Engineer: The target is a prohead protease from Eubacteriales: MDIRKLLFKTLNIKPITNLTVDNKVYYLHIPNIPKEGQYVEYEILNEYGEDYGDGREILTTYRIQVDIFSYKAGDKFFELEKEIRKAMLSNGFIKENVFDAYEKETKLYHKAMRFNITL

The starting nanobody, numbered sequentially along its chain, is: QVQLQESGGGLVQPGSSLRLSCAASGFTLSKSPLHWVRQAPGKGPEWVSSIIGEVSVINYATSVKGRFSISRDNPSKTLYLQMNSLRPEDSAVYYCAAVAQGEDSGSHGSRAYRGQGTQVTVSS

Here is the predicted structure of the unmutated complex.
């Protein structure tokens, strides 16, 4: 099962990418941190298998983090969160926690959105 | 409450085509991971194909890639498997499976559900 392909197709849509500085989403790490605007990174935090149902099938649960980094915590920052949540939920991901932070050294607002999906 | 029912199996000659259908109810088809799995006599289940999410990420087992095609019709709540160029080794009971939460269960966990299966026999 190709969880990275699912993540990319889920997040690489115009309602999301139009709110980013370079119209892209990045696996793990953006190669060049922009000087303005906002960007999105996503990663697979872990995966694990458990027996569910009648015990003959092993399901794999993937835990996902989608990160928004922005120089401003304004309307576009919250809209990007909303569009990411909408897209992830539409493709079978289940919302977990959301964590907000301000990164003093880079002066970036950071929203970490966590999801899972069982395949 | 979640229900899956396969149909469309049968006895066919090698090189033939069949289309399997899976009628689904009790969950949101477009959001649930959906799979075809087959089981030949005396063997364990073998994963065949998946279609995942509204974006429709599709995968196939190497043994069927290029011959089988998975598709889904969300309004009719039906999953399909188009099987072309059938071989004797494709003979099995075919199951559709979903990973879903029931619509009114209040459950927080996803479960795997599958139907009763439909027999496909490819023989000369």
């Amino acid at each position: 099962m190709d969880i990275r392909k699912l993540l990319f197709k889920t997040l690489n849509i115009k309602p999301i990418t139009n709110l980013t500085v370079d119209n892209k989403v990045y696996y793990l790490h953006i190669p060049n941190i922009p000087k303005e605007g906002q960007y999105v990174e996503y990663e697979i935090l872990n995966e694990y298998g458990e027996d569910y149902g009648d015990g003959r099938e092993i399901l794999t649960t993937y835990r996902i983090q989608v990160d928004i980094f922005s120089y401003k915590a304004g309307d576009k920052f919250f809209e990007l969160e909303k569009e990411i949540r909408k897209a992830m939920l539409s493709n079978g991901f289940i919302k977990e926690n959301v964590f907000d932070a301000y990164e003093k050294e880079t002066k970036l607002y950071h929203k970490a959105m966590r999801f899972n999906i069982t395949l | 409450q979640v229900q899956l029912q396969e149909s469309g199996g049968g006895l066919v000659q090698p090189g033939s085509s069949l289309r399997l259908s899976c009628a689904a109810s009790g969950f949101t088809l477009s959001k649930s991971p959906l799979h075809w799995v087959r089981q030949a006599p005396g063997k364990g289940p073998e994963w065949v194909s998946s279609i995942i999410g509204e974006v429709s990420v599709i995968n196939y087992a190497t043994s069927v890639k290029g011959r089988f095609s998975i598709s889904r019709d969300n309004p009719s709540k039906t999953l399909y498997l188009q099987m072309n160029s059938l071989r004797p080794e494709d003979s099995a009971v075919y199951y559709c499976a979903a990973v879903a939460q029931g619509e009114d269960s209040g459950s927080h966990g996803s479960r795997a559900y599958r139907g009763q299966g439909t027999q496909v026999t490819v023989s000369s």

Analyst: All structures and shifts in binding here are computed predictions, unconfirmed by measurement.

Engineer: Would you expect H35L/I52W to loosen this binder's hold on the target?

Analyst: Yes, the predicted hold loosens. Beforehand, the binder's His35 in CDR1 grazes target Met1 and Leu119, while Ile52 in CDR2 rests against those residues and Leu6. The variant has no reliable bound pose. Tryptophan may crowd that hydrophobic patch, but either replacement could be responsible.

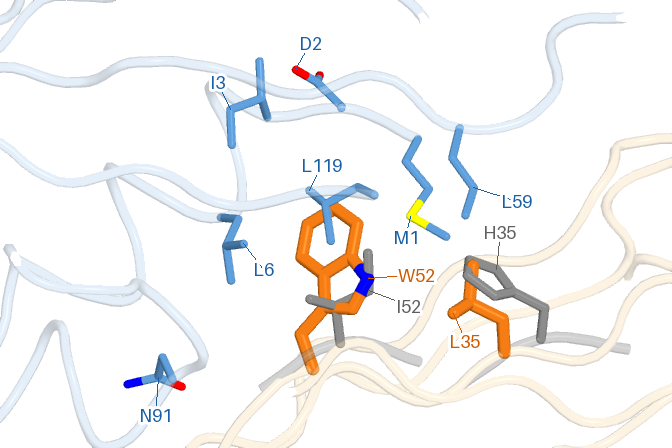
H35L/I52W is shown with old side chains gray, new ones orange and target residues blue, including Met1, Leu6 and Leu119. Throughout, dashed lines are the polar contacts of just the one model drawn; the text counts only contacts that most of the models share.

Engineer: Does E54T reduce the binder's affinity?

Analyst: Yes, predicted affinity decreases. Glu54 in CDR2 lies against target Ser90 and hydrogen-bonds through its backbone to target Asn91. The new contacts are uncertain, though a shorter, beta-branched threonine might disturb that arrangement.

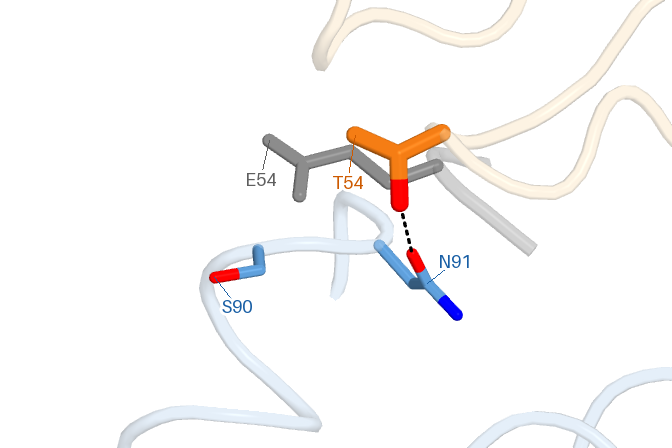
E54T is shown with target Ser90 and Asn91.

Engineer: Is G53N an improvement over the incumbent?

Analyst: No, it's a predicted step backward. Gly53 in CDR2 only brushes target Asn91, and the variant cannot be placed with confidence. Glycine may allow a loop shape that other residues resist.

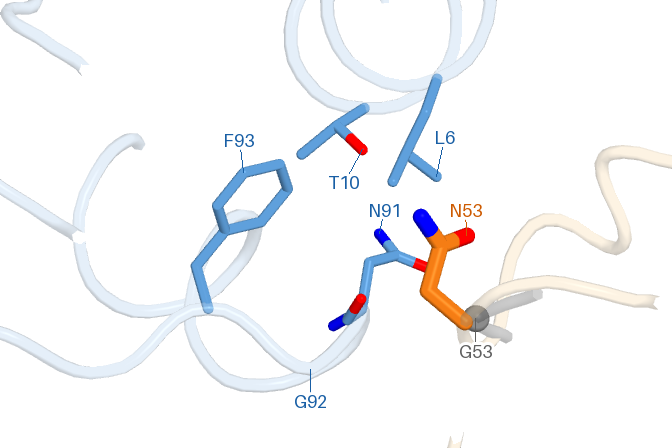
G53N is overlaid on the earlier pose, with target Thr10, Asn91 and Gly92.

Engineer: Would you expect G53V to loosen the hold?

Analyst: Yes, it loosens in the prediction. No dependable contact succeeds glycine's light touch on target Asn91. Valine restricts the backbone, which would fit a need for flexibility here.

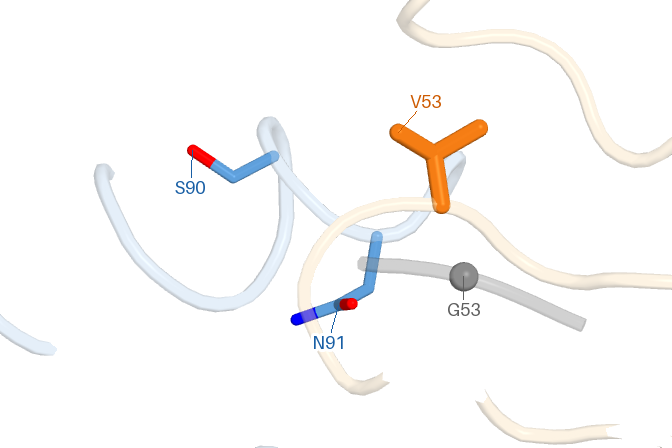
G53V is shown with target Ser90 and Asn91.

Engineer: Does G53Y reduce affinity?

Analyst: Yes, computed affinity falls, and the pose is again unresolved. Polar, branched and aromatic replacements all fare worse, suggesting that a side chain itself is unwelcome beside target Asn91.

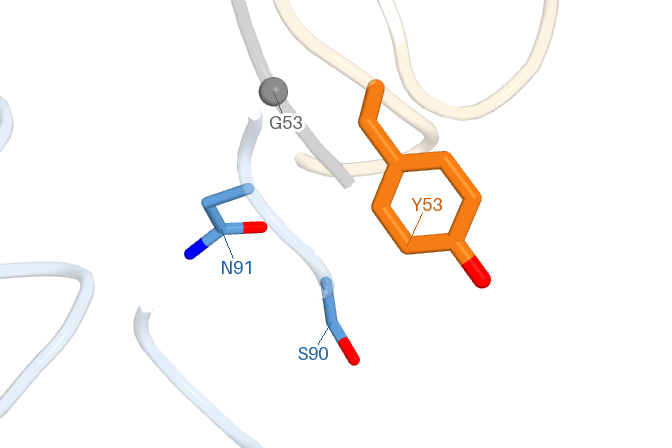
G53Y appears beside target Ser90 and Asn91.

Engineer: Is V99Y an improvement over the incumbent?

Analyst: No, it's predicted to be a step backward. Val99 in CDR3 sits against target Thr118, whose methyl group suits a small nonpolar neighbor. Where tyrosine settles is unclear, so the contacts don't explain the loss.

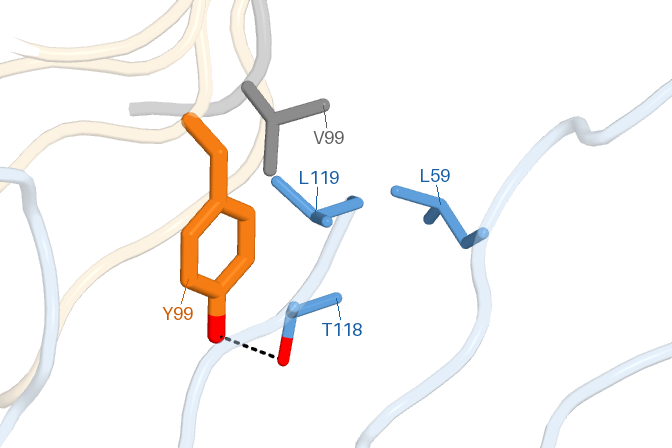
V99Y is shown with target Leu59, Thr118 and Leu119.

Engineer: Would you expect I52A/E54T to loosen the hold?

Analyst: Yes, the modelled hold loosens, with no trustworthy pose. Alanine removes much of the side chain that meets target Met1, Leu6 and Leu119. However, E54T, beside target Ser90, is already unfavorable alone, so alanine's share is unknown.

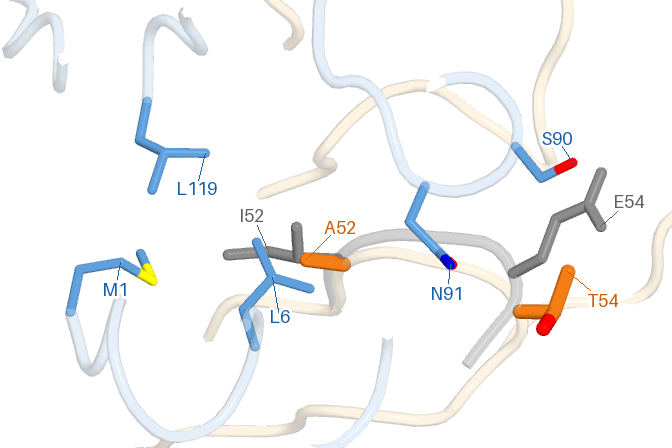
I52A/E54T is overlaid on the earlier pose, with target Leu6, Ser90 and Leu119.

Engineer: Does I52Y/V57W reduce affinity?

Analyst: Yes, affinity is predicted to decrease. Val57 in CDR2 contacts target Lys5, Leu6 and Lys9, sharing Leu6 with the binder's Ile52. Two large rings might compete for that space, although their placement is uncertain.

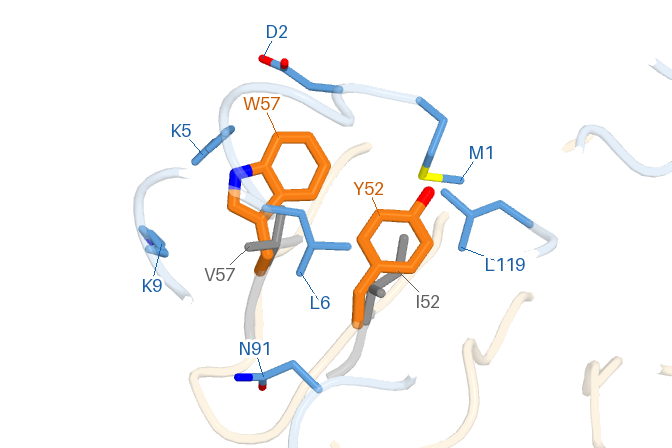
I52Y/V57W is overlaid on the earlier pose, with target Lys5, Leu6, Lys9 and Leu119.

Engineer: Is G53H/A112I an improvement?

Analyst: No, it's a computed setback. Ala112 in CDR3 touches target Leu59, and isoleucine's contacts can't be established. Losing the binder's Gly53 could be enough to explain this, so it says little about position 112.

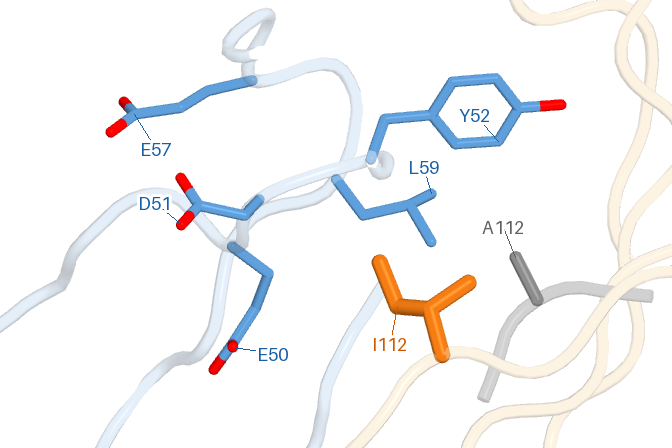
A112I is shown with target Tyr52 and Leu59.

Engineer: Would you expect K31S/V99Y to loosen the hold?

Analyst: No, the predicted hold is about unchanged, and the incumbent stays. Its Lys31 in CDR1 leans on target Ser90, and its Val99 on target Thr118. Since V99Y alone is worse, serine may compensate, but there is no reliable pose to show how.

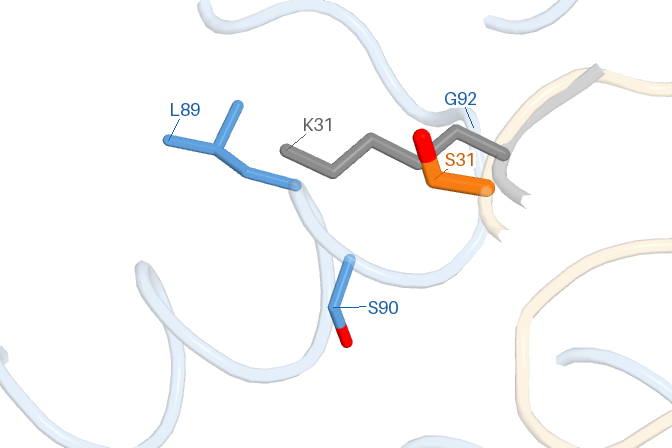
K31S is shown with target Leu89, Ser90 and Gly92.

Engineer: Does G53Q/S110V reduce affinity?

Analyst: Yes, modelled affinity drops. Ser110 in CDR3 skims target Tyr52 and Ile94. Valine could suit such neighbors, but the new geometry is unresolved, and replacing glycine near target Asn91 may mask its effect.

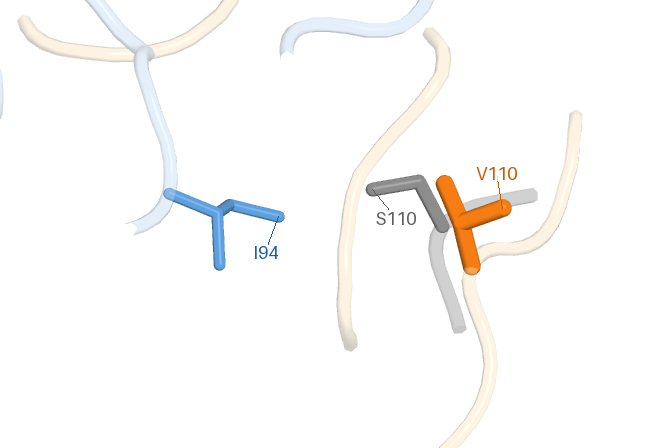
S110V is overlaid on the earlier pose, with target Ile94.

Engineer: Is G53Q/V99L an improvement?

Analyst: No, it's a predicted step backward. Leucine keeps the position facing target Thr118 nonpolar, yet no convincing pose emerges. The missing glycine is again a plausible cause, though neither replacement is isolated.

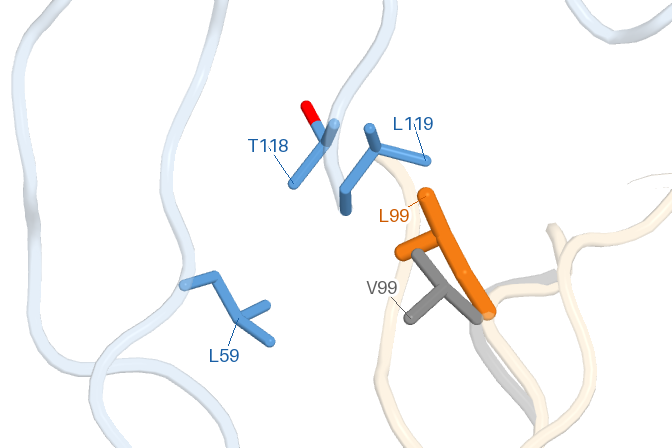
V99L is overlaid on the earlier pose, with target Leu59, Thr118 and Leu119.

Engineer: Would you expect S110E to loosen the hold?

Analyst: Yes, it's expected to loosen. Glutamate's position is uncertain, but a longer, charged side chain may be costly where serine lightly meets target Tyr52 and Ile94. The starting design remains the incumbent.

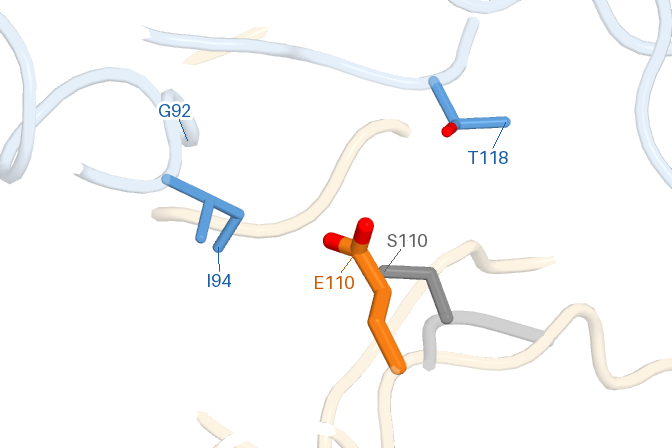
S110E is shown with target Gly92, Ile94 and Thr118.

Engineer: Does V57F reduce affinity?

Analyst: No, predicted affinity increases, and this becomes the incumbent. Like valine, phenylalanine lies against Lys5, Leu6 and Lys9 on a target helix. Its ring probably covers the leucine and the lysines' hydrocarbon stems more fully.

Elsewhere, the binder's Lys31 gains a backbone-to-backbone hydrogen bond with target Gly92, and its Pro33 now meets target Gly92 and Ile117, while its Ala112 loses target Leu59. Some benefit may therefore come from the interface resettling.

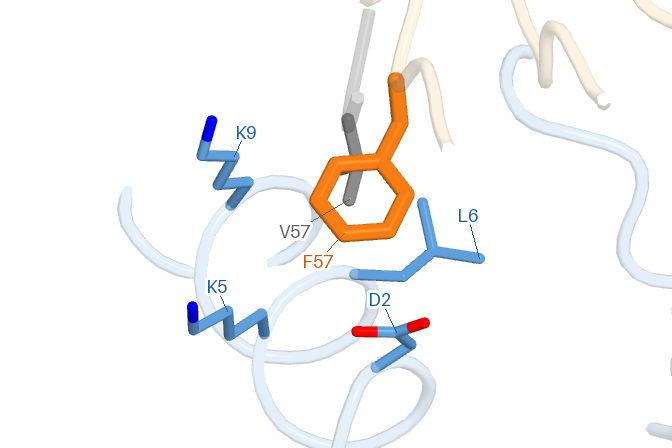
V57F is shown with target Lys5, Leu6 and Lys9.

Engineer: Is V55I/A112V an improvement over this incumbent?

Analyst: Yes, a predicted improvement, and both replacements carry forward. In CDR2, Ile55 keeps valine's packing and backbone hydrogen bond with target Asn91 and also reaches target Lys9. In CDR3, Ala112 rests on target Tyr52, whereas Val112 touches both Tyr52 and Leu59.

In the binder's framework, Val37 gains contact with target Tyr52, and Arg114 loses a salt bridge to target Asp54. Modest nonpolar growth seems to fill spare room, but neither replacement can take the credit alone.

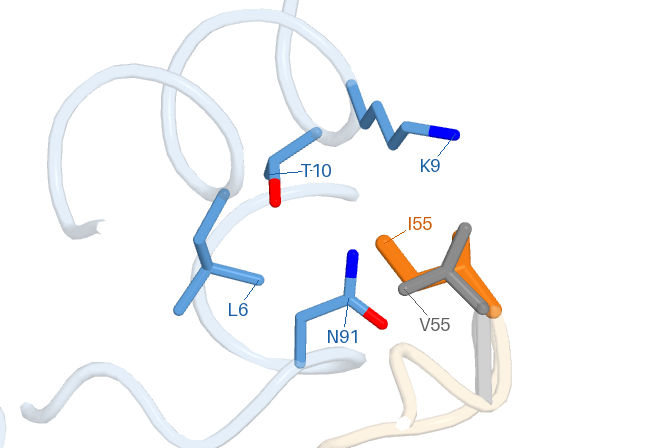
V55I is shown with target Leu6, Lys9 and Asn91.

Engineer: Would you expect I52F/F57E to loosen the hold?

Analyst: Yes, the predicted hold loosens greatly, so the incumbent stays. Its Ile52 contacts target Leu6 and Leu119, and its Phe57 spans target Met1, Lys5, Leu6 and Lys9. The variant has no credible pose. Glutamate might seem suited to the lysines, but it probably sacrifices nonpolar packing, and a ring at binder position 52 may add crowding.

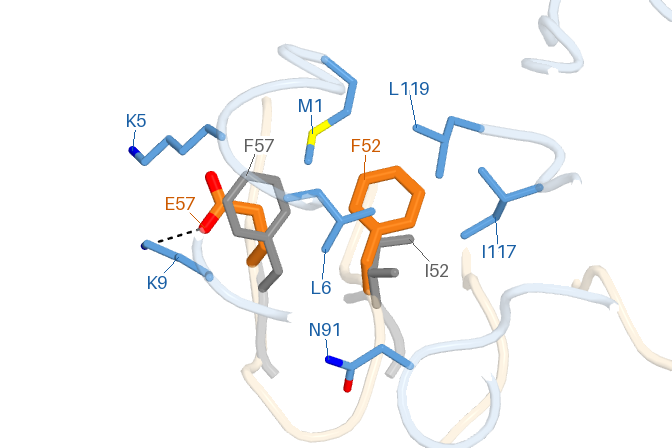
I52F/F57E is shown with target Lys5, Leu6, Lys9 and Leu119.

Engineer: Does P33A reduce affinity?

Analyst: No, computed affinity rises, and the replacement is kept. Pro33 in CDR1 presses against target Gly92, Ile117 and Leu119, whereas alanine only grazes target Gly92 and Thr118. Meanwhile, the binder's His35 gains a hydrogen bond to the backbone of target Thr118. Removing proline's rigid ring may let its neighbors settle better, outweighing the lost packing.

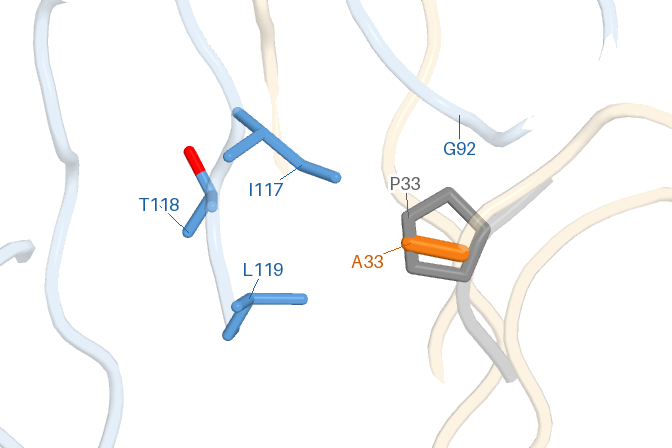
P33A is shown with target Gly92, Ile117, Thr118 and Leu119.

Engineer: Which design is best overall?

Analyst: The one carrying P33A/V55I/V57F/A112V. It is predicted to bind far better than the start, with moderate confidence in its interface. Its sequence is: QVQLQESGGGLVQPGSSLRLSCAASGFTLSKSALHWVRQAPGKGPEWVSSIIGEISFINYATSVKGRFSISRDNPSKTLYLQMNSLRPEDSAVYYCAAVAQGEDSGSHGSRVYRGQGTQVTVSS

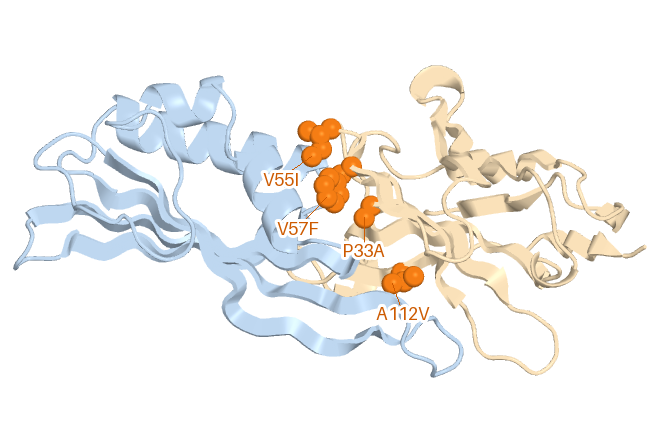
The final complex shows the target in pale blue and the binder in pale orange, with side chains that differ from the start as orange spheres.

Engineer: What does this target want from a binder?

Analyst: The predictions favor nonpolar cover around target Leu6, with the binder's Phe57 along the helix and its Ile52 bridging to target Leu119. On a second patch, they favor binder Val112 against target Tyr52 and Leu59, with framework Val37, Pro45 and Arg114 also meeting that tyrosine. The benefit of Val112 is seen only together with Ile55.

They also favor hydrogen bonds involving backbone: binder Lys31 to target Gly92, binder Glu54 to target Ser90 and Asn91, binder Ile55 to target Asn91, and binder His35 to target Thr118. Small binder residues, Ala33 and Gly53, appear to accommodate this network. In CDR3, compact Val99 meets target Thr118, and polar Ser110 hydrogen-bonds to target Asn116.

On the binder, the predictions disfavor a side chain at 53, threonine at 54, glutamate at 110 and tyrosine alone at 99. Alanine or aromatics at 52, leucine at 35 and glutamate at 57 also look unpromising, though that evidence comes only from paired replacements.